Mutating a Minibinder Against a Phage Tail Assembly Protein

Target, a phage tail assembly protein: MPEKIVKLSRKYEFPGGDPFDEVRLRPPTYKEIFMDGIGEPRETHLVAGQPMVVTHYEAIDRHLINICQSPRYDALSALEAHDAIDVAEAVCDFFMRQPELHKPST

Starting binder, 85 residues: GIFMKLFERYGRRPNSWRTLLQPMEQALYILEESPVPKAEKKRIVRDILRALDRLEEYADEFDEDVRRLYERVRRQAERLWERLQ

Predicted structure:
Amino acid sequence: MPEKIVKLSRKYEFPGGDPFDEVRLRPPTYKEIFMDGIGEPRETHLVAGQPMVVTHYEAIDRHLINICQSPRYDALSALEAHDAIDVAEAVCDFFMRQPELHKPST
Amino acid sequence: GIFMKLFERYGRRPNSWRTLLQPMEQALYILEESPVPKAEKKRIVRDILRALDRLEEYADEFDEDVRRLYERVRRQAERLWERLQ
Repeated sequence: MPEKIVKLSRKYEFPGGDPFDEVRLRPPTYKEIFMDGIGEPRETHLVAGQPMVVTHYEAIDRHLINICQSPRYDALSALEAHDAIDVAEAVCDFFMRQPELHKPST
Repeated sequence: GIFMKLFERYGRRPNSWRTLLQPMEQALYILEESPVPKAEKKRIVRDILRALDRLEEYADEFDEDVRRLYERVRRQAERLWERLQ
């Protein structure tokens, strides 16, 4: 599974590092998910026959400590909410099966 | 049930209390509109109330945002519980 590049809405600056406008993430490993026990970042449960999604933000953060390749993990503290959520979604995306065939656009 | 399991995972970790409480609020909204029998609604609301009772043991440590969320969720659960009686 390839790395993911999360393009941010703006360039961020932080002490001790170069400015950045993207976050590069490697895939989580079997060890991190199961042996370290970080687990899946998002689960769906049925409540009265309806889906209820639970996002485990602590698991997302624990994964980010390990998988954030650039910038340094500490620089993520500078992200505004919408960019932080985009990064969180990218973490969750590593755990999604590819349920649809890729089809060319018309 | 689901909510006692979430309490076992998150209930002793202050940084995770929103991760415990937000699904409870979502479940209560689902139940308000659901056609399932009262008995099933009662079972789910009971699980929520048990988890809330356990979380209340940490109430002195709630920050203002967690306290407001806890109180909102508890009010909703108790109102629904009363209607299901």

The site centers on target strands that present the hydrophobic V47, M52 and V54, with the polar E43, H45, H56 and E58 nearby. Binder helices 1 and 2 cover most of this surface, while helix 3 reaches target V47. All structures here are computed models, and every binding outcome is a prediction drawn from them, not a measurement. Each candidate carries mutations in the parent, the best binder so far.

1. A27K with I30V ranks far lower than the parent. Binder A27 originally sits against target V47, and binder I30 against target Q50, but the candidate has no reliable binding mode. A long, charged lysine probably fits poorly where a methyl group meets valine, although the shorter residue at 30 may contribute.

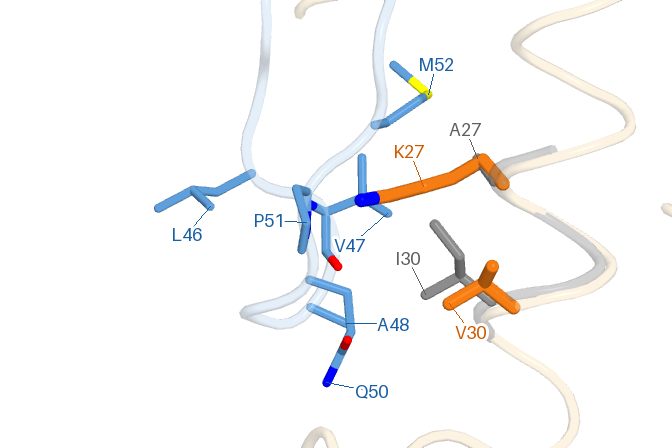
A27K and I30V on the parent's pose near target V47, Q50 and M52, with old side chains gray, new ones orange and target residues blue. Each close-up shows one of several predicted models, with close polar atoms joined by dashes; the text counts only contacts that most of the models share.

2. E25R with Q26V leaves predicted binding about the same, and the parent stays. Position 25 makes no lasting contact with either charge. Valine at 26 only grazes target M52, where glutamine packs, suggesting that this packing matters little in the starting design.

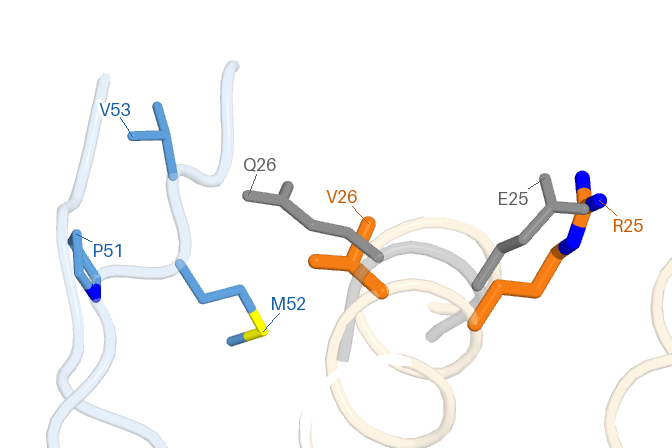
E25R and Q26V near target P51, M52 and V53.

3. Pairing Q26V with A27Y gives a large predicted loss. Both original residues touch the target, at M52 and V47 respectively, but the new complex cannot be modeled with confidence. Since candidate 2 tolerates Q26V, the likely cause is a tyrosine ring too large for alanine's place.

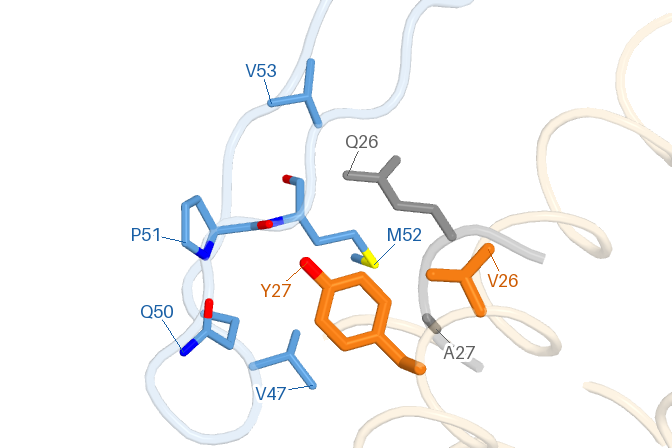
Q26V and A27Y beside target V47, Q50 and M52.

4. L6F with S16R ranks level with the parent and is not kept. Phenylalanine packs against target H45 and V54, whereas leucine makes only glancing contacts. Arginine trades serine's hydrogen bond to target E58 for packing and approaches the like charge of target R62. Benefits and costs may cancel.

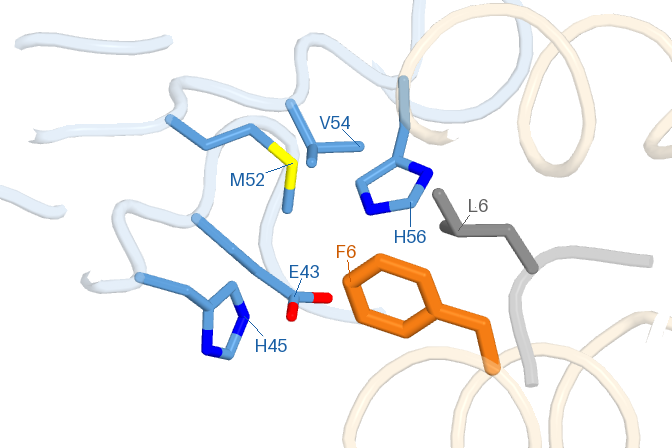
L6F among target H45, M52, V54 and H56.

5. I2F, F3D, R9Y and I44S together are predicted to bind far worse. The original residues meet target H45, M52, E43 and V47 respectively, and no dependable pose remains. Losing a salt bridge while making two hydrophobic contacts polar is plausibly costly, but the effects cannot be separated.

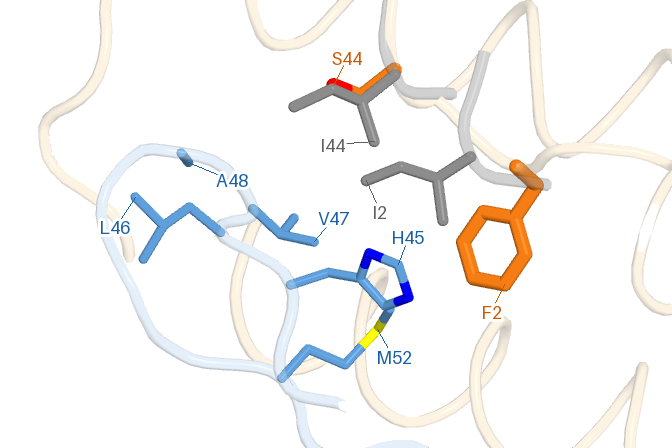
I2F and I44S on the parent's pose, near target H45, V47 and A48.

6. S16R with P23A brings a large predicted gain and becomes the parent. In place of serine's hydrogen bond, arginine forms a salt bridge with target E58, and it packs against and hydrogen bonds to target H56. Alanine keeps proline's contact with target M52 but gives up target V54. Elsewhere, binder Q26 gains a hydrogen bond to the target V53 backbone, and binder I30 reaches target V47. Because S16R brings no gain alongside L6F, the smaller, helix-friendly alanine may let helix 2 settle where arginine becomes useful.

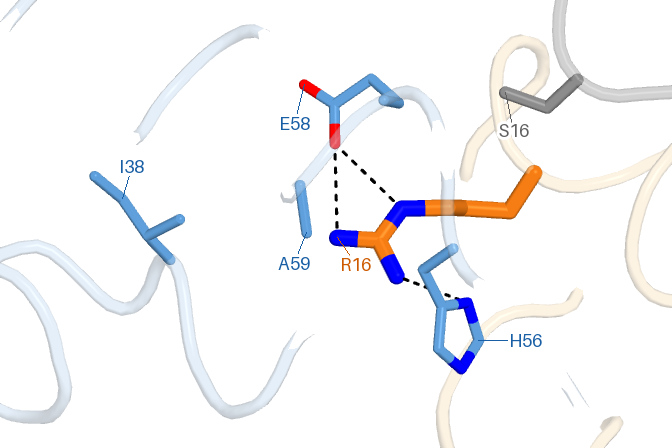
S16R beside target I38, H56 and E58.

7. Y10F with L31I is predicted to weaken binding. Phenylalanine still lies against target H56 but lacks the hydroxyl that bonds to target E43. Isoleucine at 31 only brushes target V47, against which leucine packs. Either loss could account for the result.

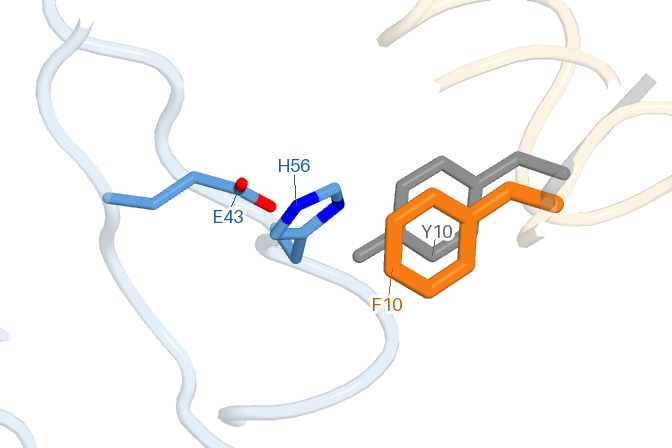
Y10F with target E43 and H56.

8. A27T with I44L ranks far worse. Both parent residues pack against target V47, and the candidate finds no convincing placement. These are modest chemical changes, so the fit around that valine appears tight, with threonine's branched, polar side chain a reasonable suspect.

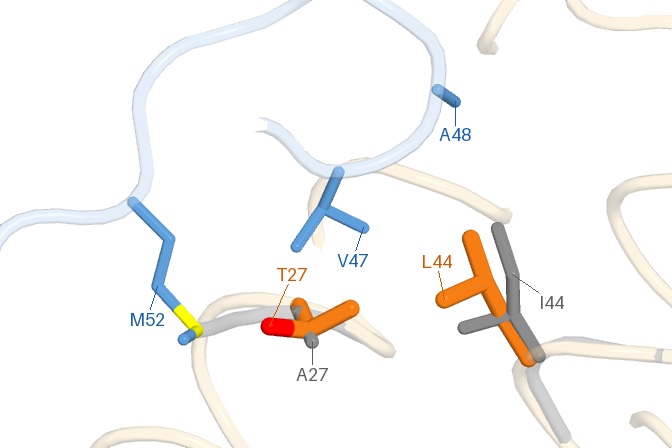
A27T and I44L on the parent's pose, around target V47, A48 and M52.

9. The reversions R16S and A23P, joined by V36E and R43E, rank lower. Serine scarcely reaches target E58, and arginine's bonds are gone. Proline regains target V54 while binder Q26 loses its backbone hydrogen bond, consistent with position 23 governing how the helix sits. Binder Y10 and N15 also lose contacts. Position 36 still meets target A48, and position 43 has no stable contact either way.

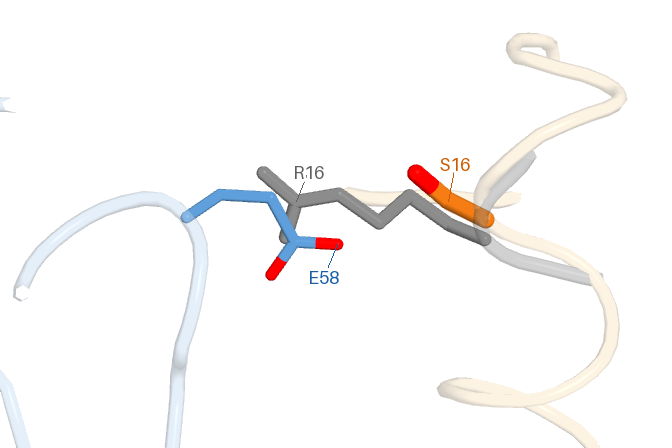
R16S near target E58, with the parent laid onto the new pose.

10. A23I, E25Q, Q26S and R43A produce a large predicted loss. Isoleucine touches target V54 as well as M52, but serine loses both of glutamine's contacts, and binder Y10 and R16 lose hydrogen bonds to target E43 and H56. Positions 25 and 43 stay unengaged. Added bulk at 23 may displace the helix while serine at 26 falls short.

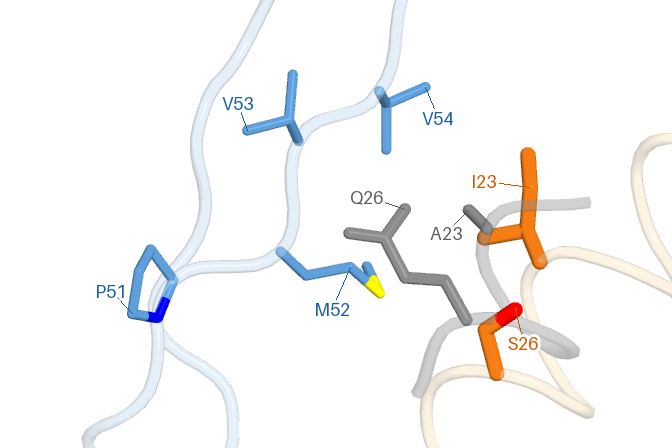
A23I and Q26S along target M52, V53 and V54.

11. With L6K, R9I, A23F and L31F, the candidate is predicted to bind far worse. Its pose is too uncertain to read. Isoleucine cannot keep arginine's salt bridge to target E43, and the new rings may crowd target M52 and V47, where alanine and leucine fit.

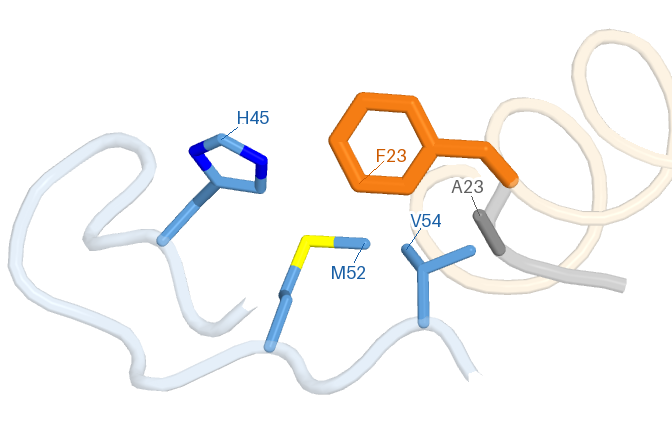
A23F near target H45, M52 and V54.

12. Y10F, T19A, Q26S and S34M rank far lower together. Positions 10 and 19 still contact target H56, but the hydrogen bonds from 10 and 26 disappear, and binder I30 leaves target V47. New packing by binder M34 on target Q50, and binder E40 on target A48, apparently cannot compensate.

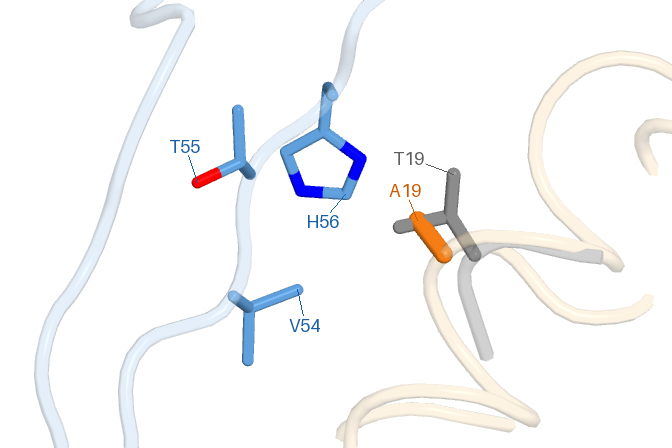
T19A beside target V54, T55 and H56.

13. K5D, Y10F, N15G and R43E are predicted to strengthen binding, and all four pass into the new parent. Phenylalanine keeps target H56 but loses the bond to target E43, and glycine largely gives up asparagine's packing on target E58. Binder R13 now forms a salt bridge with that glutamate, despite lying near target R62. Glycine may give the adjoining loop freedom to place this arginine. Positions 5 and 43 make no lasting contact, so any contribution is probably indirect.

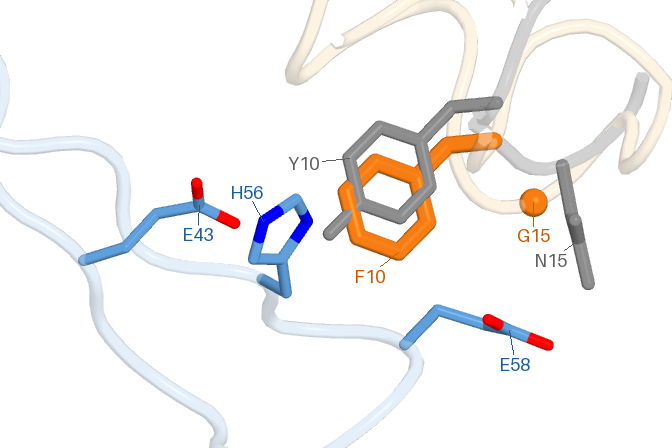
Y10F and N15G with target E43, H56 and E58.

14. F10T, G15R, R16Y and V36I give a large predicted loss. In this parent, binder R16 bonds to target H56, E58 and the I38 backbone; tyrosine retains only packing on the histidine. Threonine at 10 also loses most of the ring's contact with target H56. Position 36 keeps target A48, and the new arginine at 15 packs on target E58, seemingly a poor substitute for the lost network.

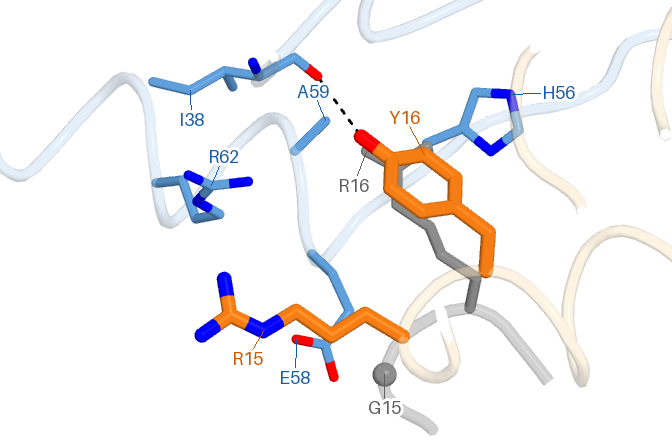
G15R and R16Y near target I38, H56, E58 and R62.

15. R16M with R46A ranks far worse. Methionine preserves packing on target H56 and E58 but makes none of arginine's hydrogen bonds or its salt bridge. Position 46 has no stable contact before or after, so the result points to arginine's charged tip at 16.

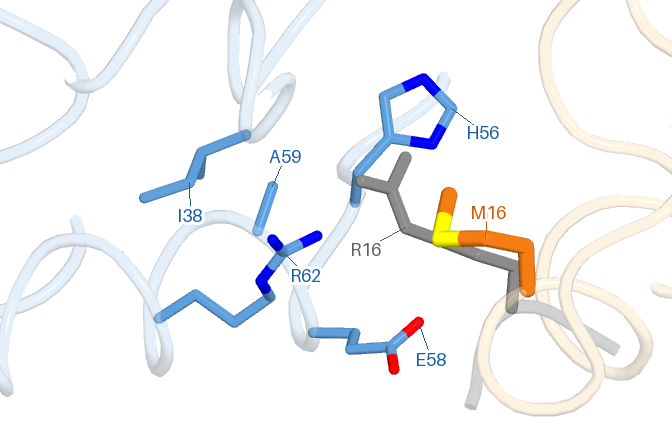
R16M among target I38, H56, E58 and R62.

16. The paired reversion F10Y and G15N is predicted to bind worse. Tyrosine hydrogen bonds to target E43 and asparagine to target E58, yet binder R16 loses the target I38 backbone and binder T19 leaves target H56. The added bonds may come at the expense of a better arrangement. This comparison supports binder F10 and G15 as a pair, without separating them.

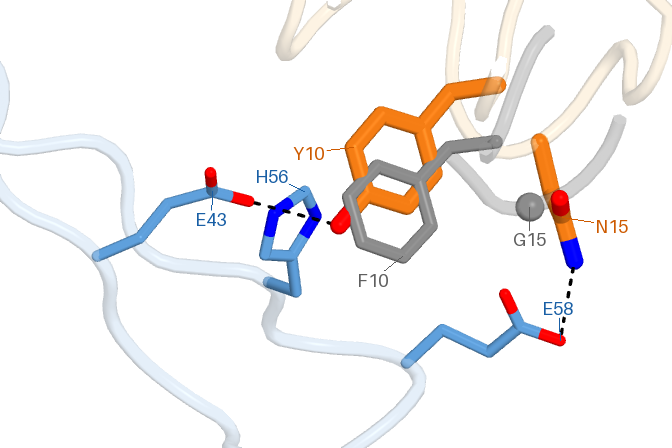
F10Y and G15N with target E43, H56 and E58.

The best design is candidate 13, which carries K5D, Y10F, N15G, S16R, P23A and R43E. It ranks far higher than the start, with a confidently modeled interface.

Final binder: GIFMDLFERFGRRPGRWRTLLQAMEQALYILEESPVPKAEKKEIVRDILRALDRLEEYADEFDEDVRRLYERVRRQAERLWERLQ

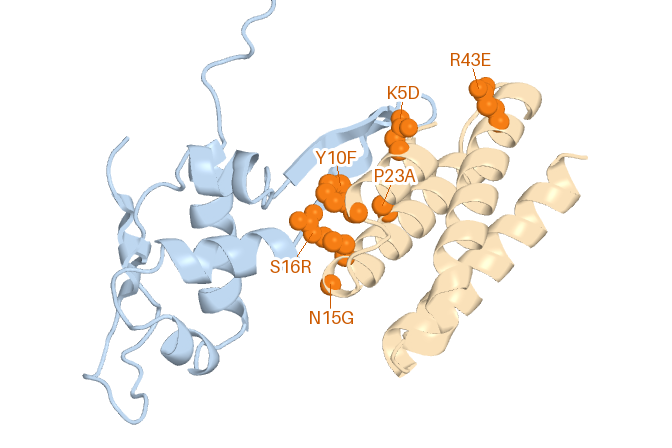
The final complex, with the target pale blue, the binder pale orange and the mutated side chains as orange spheres.

At the polar end of the site, the predictions favor arginine at binder position 16, bonding to target H56, E58 and the I38 backbone. Binder R9 and R13 add salt bridges to target E43 and E58, binder F10 and T19 pack on target H56, and glycine at 15 is favored together with the phenylalanine.

Along the strands, they favor alanine at binder positions 23 and 27, against target M52 and V47. The hydrophobic binder residues I2, F3, I30, V36 and I44 complete this surface, along with Q26. The changes to avoid, though each is seen only in combination, are enlarging either alanine, shortening Q26 to serine, putting polar residues at 3 and 44, and removing the charge at 9 or 16.